Mutating an antibody Fv against a BrnT family toxin

The target is a BrnT family toxin from Agrobacterium: MWHDKYGLTVTAHNIGEERFALIALLGEKLWLAVHTVRGGRIRIISVRRVRELERYHYEDNKRRRIRQDGR

The starting Fv, with its heavy chain (HC) and light chain (LC) each numbered sequentially: VH: EVQLVESGGGLVQPGGSLRLSCAASGFTLDDADMHWVRQAPGKGLEWVARIITILNLKRYADSVKGRFTISADTSKNTAYLQMNSLRAEDTAVYYCAREEEDDIDDYYYEMYWGQGTLVTVSS VL: DIQMTQSPSSLSASVGDRVTITCRASQDIYYDGENDLAWYQQKPGKAPKLLIYWGSNLASGVPSRFSGSGSGTDFTLTISSLQPEDFATYYCQQDNYDPWTFGQGTKVEIK

Every structure and binding outcome here comes from computation, and nothing has been measured.

The first design, HC L57D + HC E99D + LC D98I, is predicted to bind more weakly than the starting Fv, which remains the template, the best design so far. In the template, HC L57 in CDR-H2 rests against target L53 and H57, HC E99 in CDR-H3 forms a salt bridge with target R51, and LC D98 in CDR-L3 grazes target E52 and L53. The mutant cannot be placed reliably on the target. Putting a charge against a leucine and shortening a salt-bridging side chain could both be costly, but their effects cannot be separated.

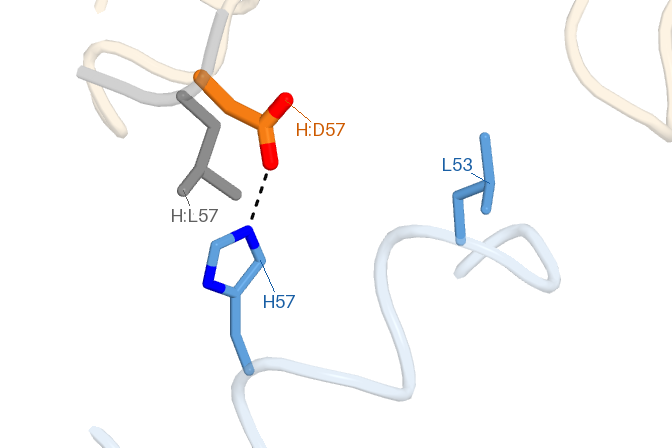
HC L57D beside target L53 and H57, with the old side chain in gray, the new one in orange and target residues in blue. In every panel, a dashed line is a polar contact in that particular model; the text counts only contacts that most of the models share.

LC D32K leaves predicted binding about the same, so the template stays. This CDR-L1 aspartate lies against target K29 and hydrogen-bonds to it through the backbone. The lysine still touches K29 and bonds to the backbone of target E28, while nearby LC E34 picks up a salt bridge with K29. That compensation may be why the loop tolerates a charge reversal.

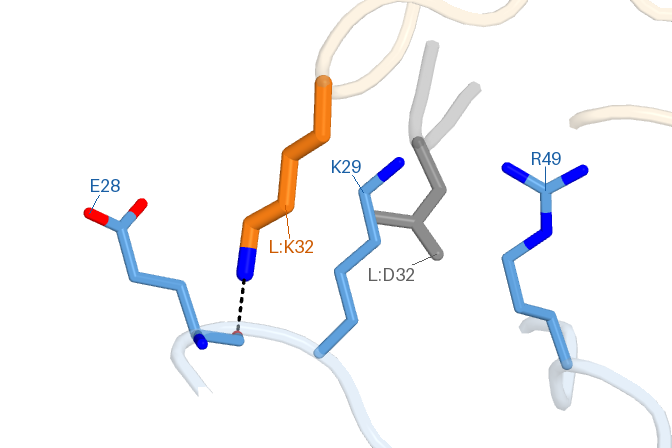
LC D32K with target E28, K29 and R49.

With LC D95S, in CDR-L3, predicted binding is again essentially unchanged, and the mutation is not kept. The aspartate only brushes target R51, whereas the serine makes a backbone hydrogen bond to it. CDR-H3 meanwhile gains contacts with target W31, R48 and R49 and loses others with I44, S46 and V47, which looks like an even trade.

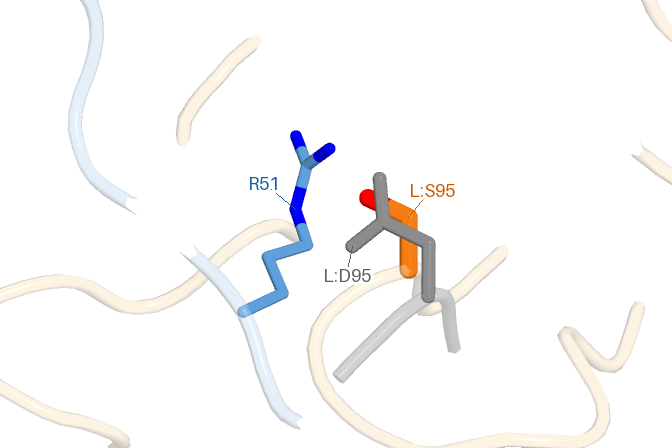
LC D95S next to target R51.

HC D31Y + HC E99D + HC I104L is predicted to bind about as well as the template and is set aside. In CDR-H1, the tyrosine gives up the salt bridge from HC D31 to target R19 and lies across target R19, V34 and I45, perhaps replacing charge attraction with buried surface. HC D99 still pairs with target R51 despite its shorter reach. HC L104 in CDR-H3 keeps target I44 and V47 but lets go of S46.

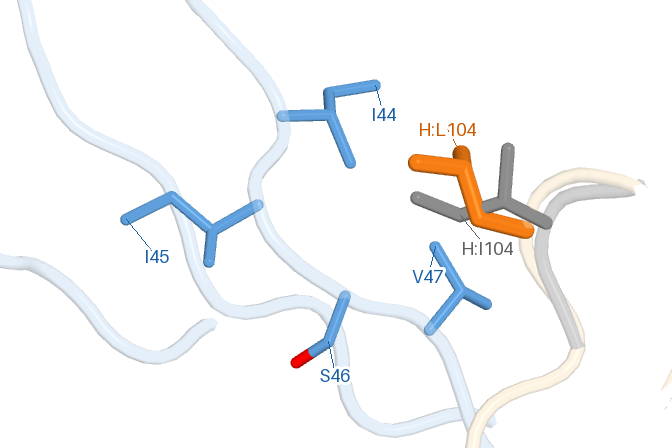
HC I104L along target I44, I45, S46 and V47.

HC R59S is predicted to bind more tightly and becomes the template. The arginine, in CDR-H2, leans on target L53, and the serine hardly reaches it, so the contacts do not explain the gain. One possibility is that a long, positive side chain is a burden next to a hydrophobic residue on an arginine-rich target.

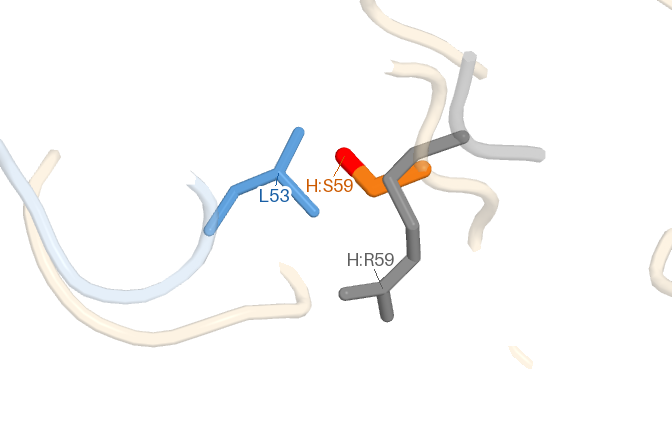
HC R59S near target L53.

LC Y97K makes no real difference to predicted binding and is not adopted. The CDR-L3 tyrosine now only skims target E52 and R55. The lysine settles against E52, but without a salt bridge, so the opposite charges seem to bring little benefit.

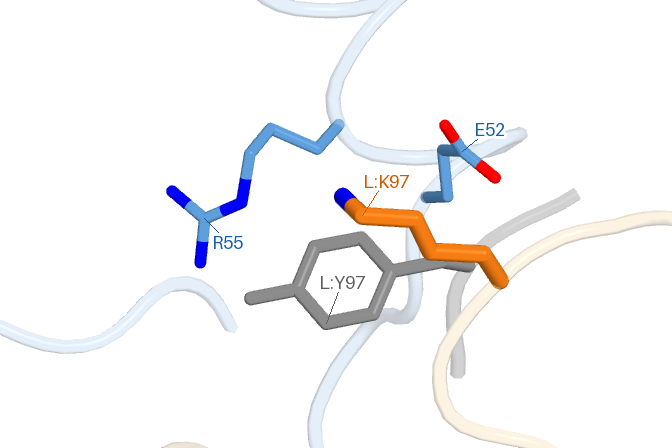
LC Y97K with target E52 and R55.

For HC I54L, the prediction is weaker binding, and the isoleucine stays. Both side chains sit in CDR-H2 against target A12, A21 and V34, so the list of partners does not account for the loss. Leucine has the same atoms as isoleucine but branches farther from the backbone, which suggests that this hydrophobic patch is sensitive to shape.

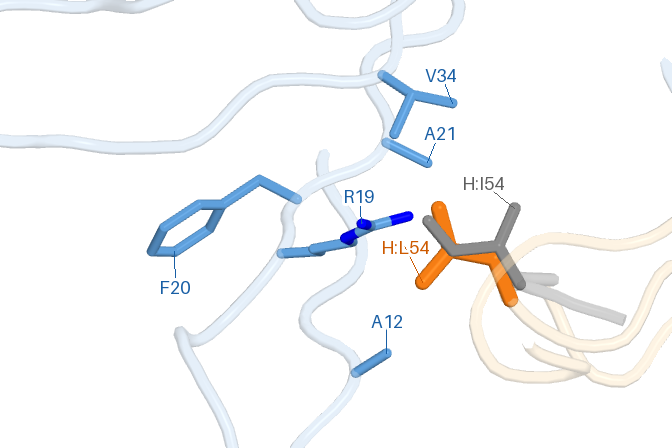
HC I54L among target A12, R19, F20, A21 and V34.

HC L57F + HC E101R + LC Y97K is predicted to bind more weakly and is dropped. HC F57 keeps target L53 and H57 and adds E54, while LC K97 again touches target E52. In CDR-H3, HC E101 had a salt bridge with target R51, and the arginine instead brings positive charge close to target R49 and R51. Repulsion is the likeliest cause, though this design does not isolate it.

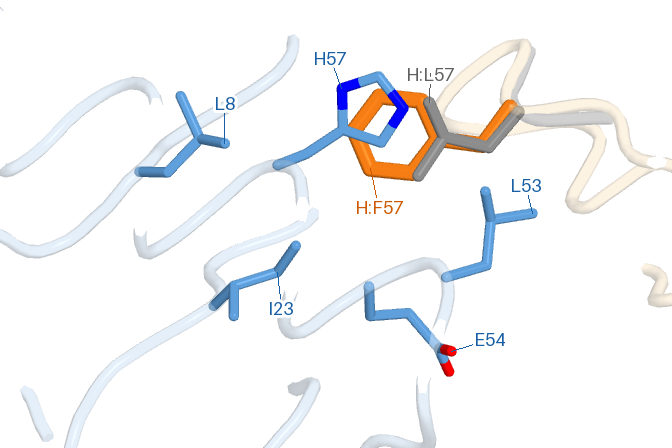
HC L57F with target L8, I23, L53, E54 and H57.

Weaker binding is also predicted for HC D31E + HC S59M + LC D36E, so the template holds. HC E31 keeps the salt bridge to target R19 but loses V34, and HC M59 makes as little contact with target L53 as the serine did. In CDR-L1, LC E36 pairs with target R51 as well as the original R49. Elsewhere, HC I104 slips off target I44 and S46. The extra charge pairing may not make up for the lost close fit.

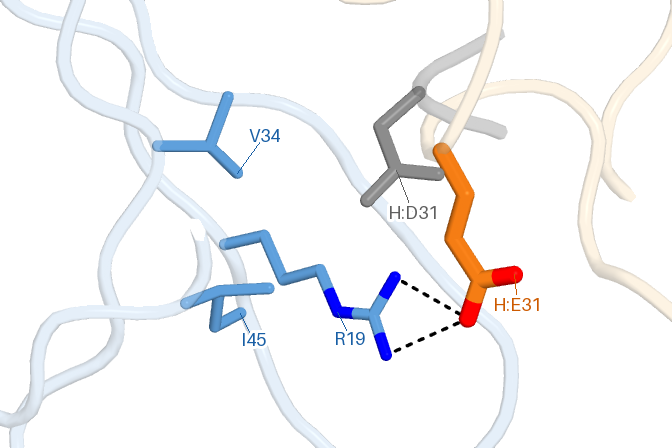
HC D31E with target R19, V34 and I45.

HC I54L + HC K58D + HC D102I is predicted to bind much more weakly and is discarded. With no dependable model of the complex, only the old contacts offer clues. HC I54L already lowered predicted binding alone, and HC K58 in CDR-H2 scarcely meets target L53. HC D102 in CDR-H3 lies against target S46 and hydrogen-bonds to the backbone of V47, a polar role that an isoleucine side chain cannot fill.

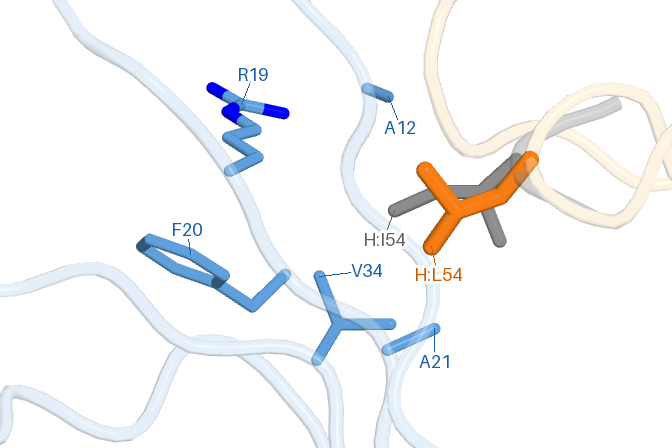
HC I54L facing target A12, R19, F20, A21 and V34.

The combination HC L55S + HC D102K + HC Y109F + LC D36W is predicted to bind far more weakly, and the template is unchanged. Its position on the target is uncertain. Serine removes the bulk with which HC L55 in CDR-H2 covers target V10, I23 and L32. Lysine reverses the charge at HC 102, and tryptophan cannot reproduce the salt bridge from LC D36 to target R49. HC Y109 in CDR-H3 only grazes target R51, making it the least obvious suspect.

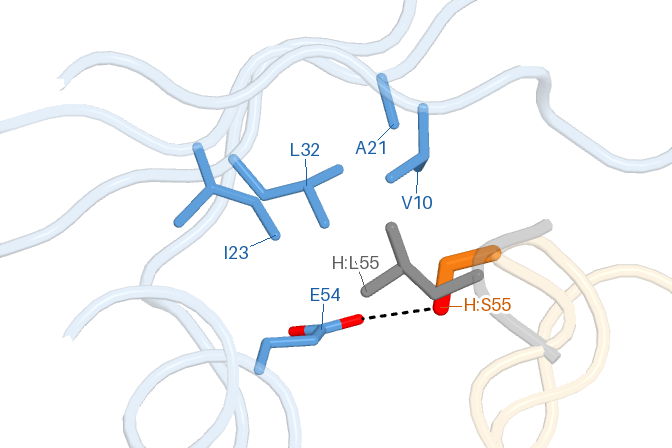
HC L55S with target V10, A21, I23, L32 and E54.

HC D31E + HC I54M + HC D102M + HC D103I is predicted to bind more weakly and is not kept. Here too, no trustworthy arrangement emerges. The mutations alter the partner of target R19, the isoleucine on target A12, A21 and V34, and the CDR-H3 pair that hydrogen-bonds to the backbone of target V47, with HC D103 also touching target W31. Any of these could contribute.

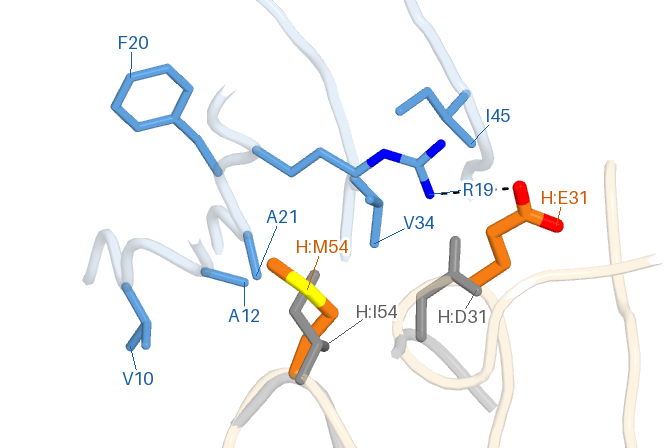
HC I54M and HC D31E with target V10, A12, R19, F20, A21, V34 and I45.

With HC L55V + HC E101K + HC Y109I + LC D98S, the Fv is predicted to bind more weakly, and the template stands. The smaller HC V55 keeps target V10 and touches E54, but loses I23 and L32. HC K101 gives up target R48 and R51, and neither it nor HC I109 holds a lasting contact. LC S98 retains a backbone hydrogen bond to target E52. The whole Fv shifts, with HC D31 leaving target R19 for R48 and R51, as might follow from loosening both a hydrophobic and a charged anchor.

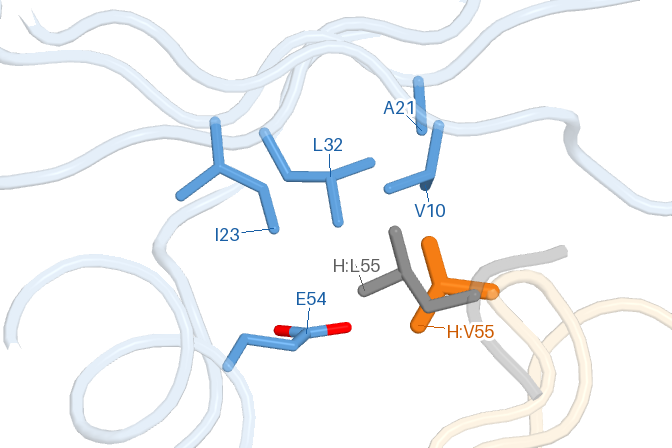
HC L55V with target V10, A21, I23, L32 and E54.

HC D30I + HC D102N + LC D95S is predicted to bind more tightly, and all three mutations enter the template. In CDR-H1, HC D30 touched target N14, and the isoleucine extends that contact to A12 and R19. HC N102 keeps target S46 and hydrogen-bonds to the backbone of both I45 and V47, plausibly because an amide can donate as well as accept. LC S95 makes the backbone bond to target R51 that the aspartate also makes by now. LC D95S was neutral alone on the earlier template, which points toward the HC mutations without singling out either.

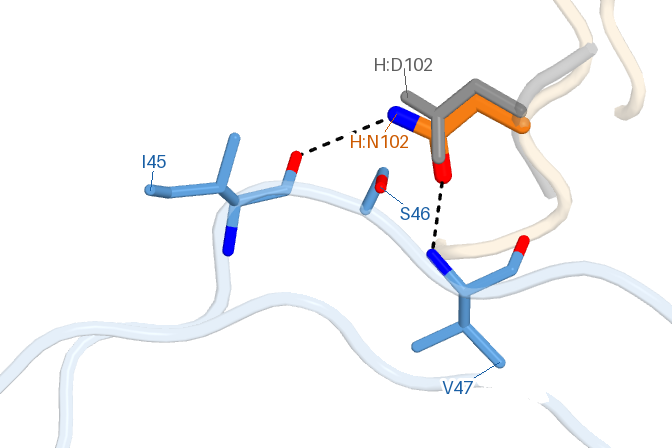
HC D102N alongside target I45, S46 and V47.

On its own, HC I104L is predicted to bind about as tightly as the new template and is left out. The isoleucine spans target I44, S46 and V47, while the leucine retains only I44. This position seems less particular about branching than HC 54.

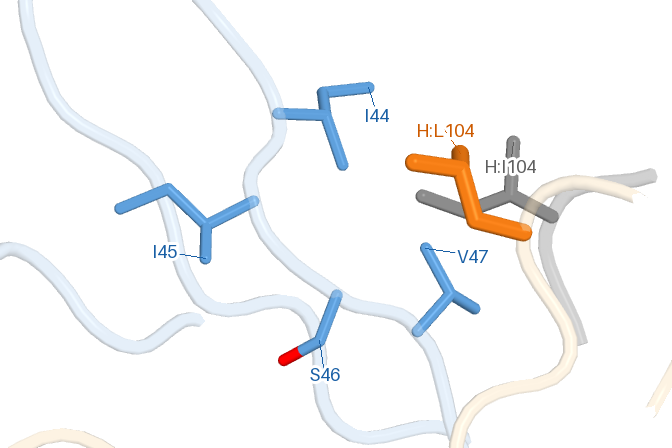
HC I104L beside target I44, I45, S46 and V47.

Predicted binding is much weaker for HC D31Q + HC D33N + HC L57E + LC S95D, which is discarded. No reliable complex is found. The amides remove the CDR-H1 charges that pair HC D31 with target R19 and HC D33 with target R48, and glutamate places an acid where HC L57 meets target L53 and H57. LC S95D simply restores the starting residue near target R51. The lost salt bridges and the lost hydrophobic contact are both plausible causes.

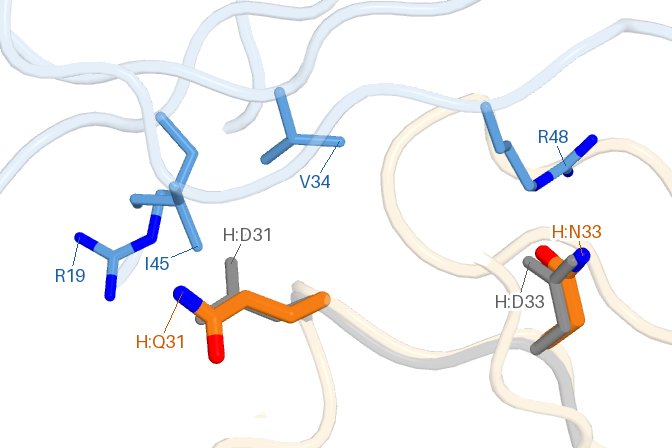
HC D31Q and HC D33N, laid onto the template's pose, with target R19, V34, I45 and R48.

HC L57F alone brings no appreciable change in predicted binding, so the leucine remains. The ring adds target I23 and E54 to L53 and H57, while HC D31 loses some contact with target R19 and I45. A larger hydrophobic residue appears acceptable here, which strengthens the suspicion that HC E101R caused the earlier loss in combination.

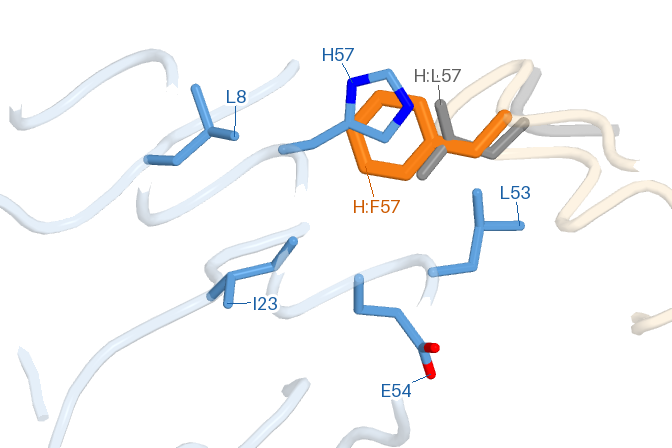
HC L57F among target L8, I23, L53, E54 and H57.

HC D103Y + HC Y107P + LC I29V + LC Y97K is predicted to bind more tightly and becomes the template. HC Y103 preserves the contact with target W31 and the backbone pairing with V47, and it also lies against target R49 and hydrogen-bonds to it. An aromatic ring with a hydroxyl suits a site between tryptophan and arginine. HC 107 in CDR-H3 and LC 29 in CDR-L1 have no persistent target contact before or after, and LC 97 only brushes target E52. The tyrosine is the most visible explanation, but the proline or valine could help by shaping their loops.

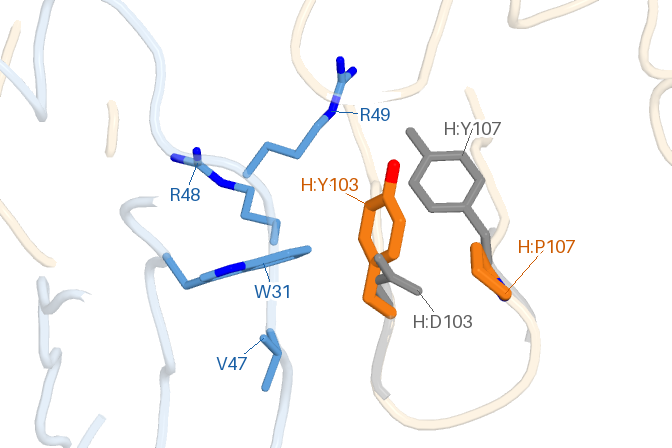
HC D103Y and HC Y107P with target W31, V47, R48 and R49.

This is the best design overall, carrying HC D30I + HC R59S + HC D102N + HC D103Y + HC Y107P + LC I29V + LC D95S + LC Y97K. It is predicted to bind far more tightly than the starting Fv, with moderate confidence in the modelled interface.

Its sequence is: VH: EVQLVESGGGLVQPGGSLRLSCAASGFTLIDADMHWVRQAPGKGLEWVARIITILNLKSYADSVKGRFTISADTSKNTAYLQMNSLRAEDTAVYYCAREEENYIDDPYYEMYWGQGTLVTVSS VL: DIQMTQSPSSLSASVGDRVTITCRASQDVYYDGENDLAWYQQKPGKAPKLLIYWGSNLASGVPSRFSGSGSGTDFTLTISSLQPEDFATYYCQQSNKDPWTFGQGTKVEIK

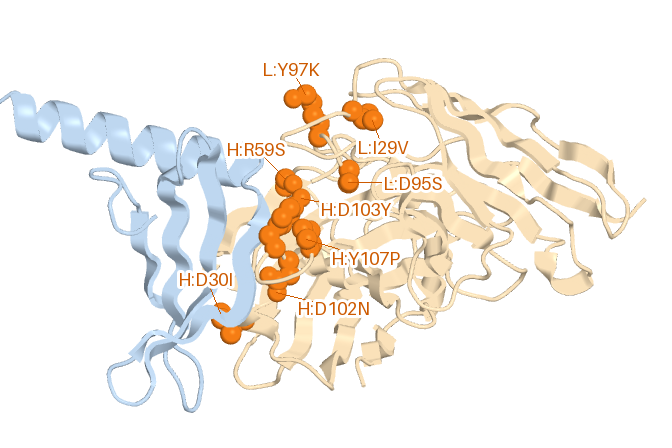
The final complex, with the target in pale blue, the Fv in pale orange and side chains that differ from the start as orange spheres.

For this target, the predictions favor a well-fitted hydrophobic CDR-H2: isoleucine at HC 54 on target A21 and V34, leucine at HC 55 on target V10, I23 and L32, and leucine or phenylalanine at HC 57 on target L53 and H57. Serine is preferred to arginine at HC 59. Along target I44 to R49, the best model uses asparagine at HC 102 for backbone hydrogen bonds, tyrosine at HC 103 and a branched hydrophobic residue at HC 104. Isoleucine at HC 30 covers target A12 and N14. The choices at HC 30, 102 and 103 are supported only in combination.

The predictions also favor keeping acids opposite the target's arginines: HC D33 at R48, HC E101 and LC D36 at R49 and R51, and HC D31 at R19, although tyrosine was tolerated there in one combination. They argue against leucine at HC 54 and, less directly because other mutations came along, against smaller residues at HC 55, acids at HC 57, positive charge at HC 101, and hydrophobic or positive side chains at HC 102.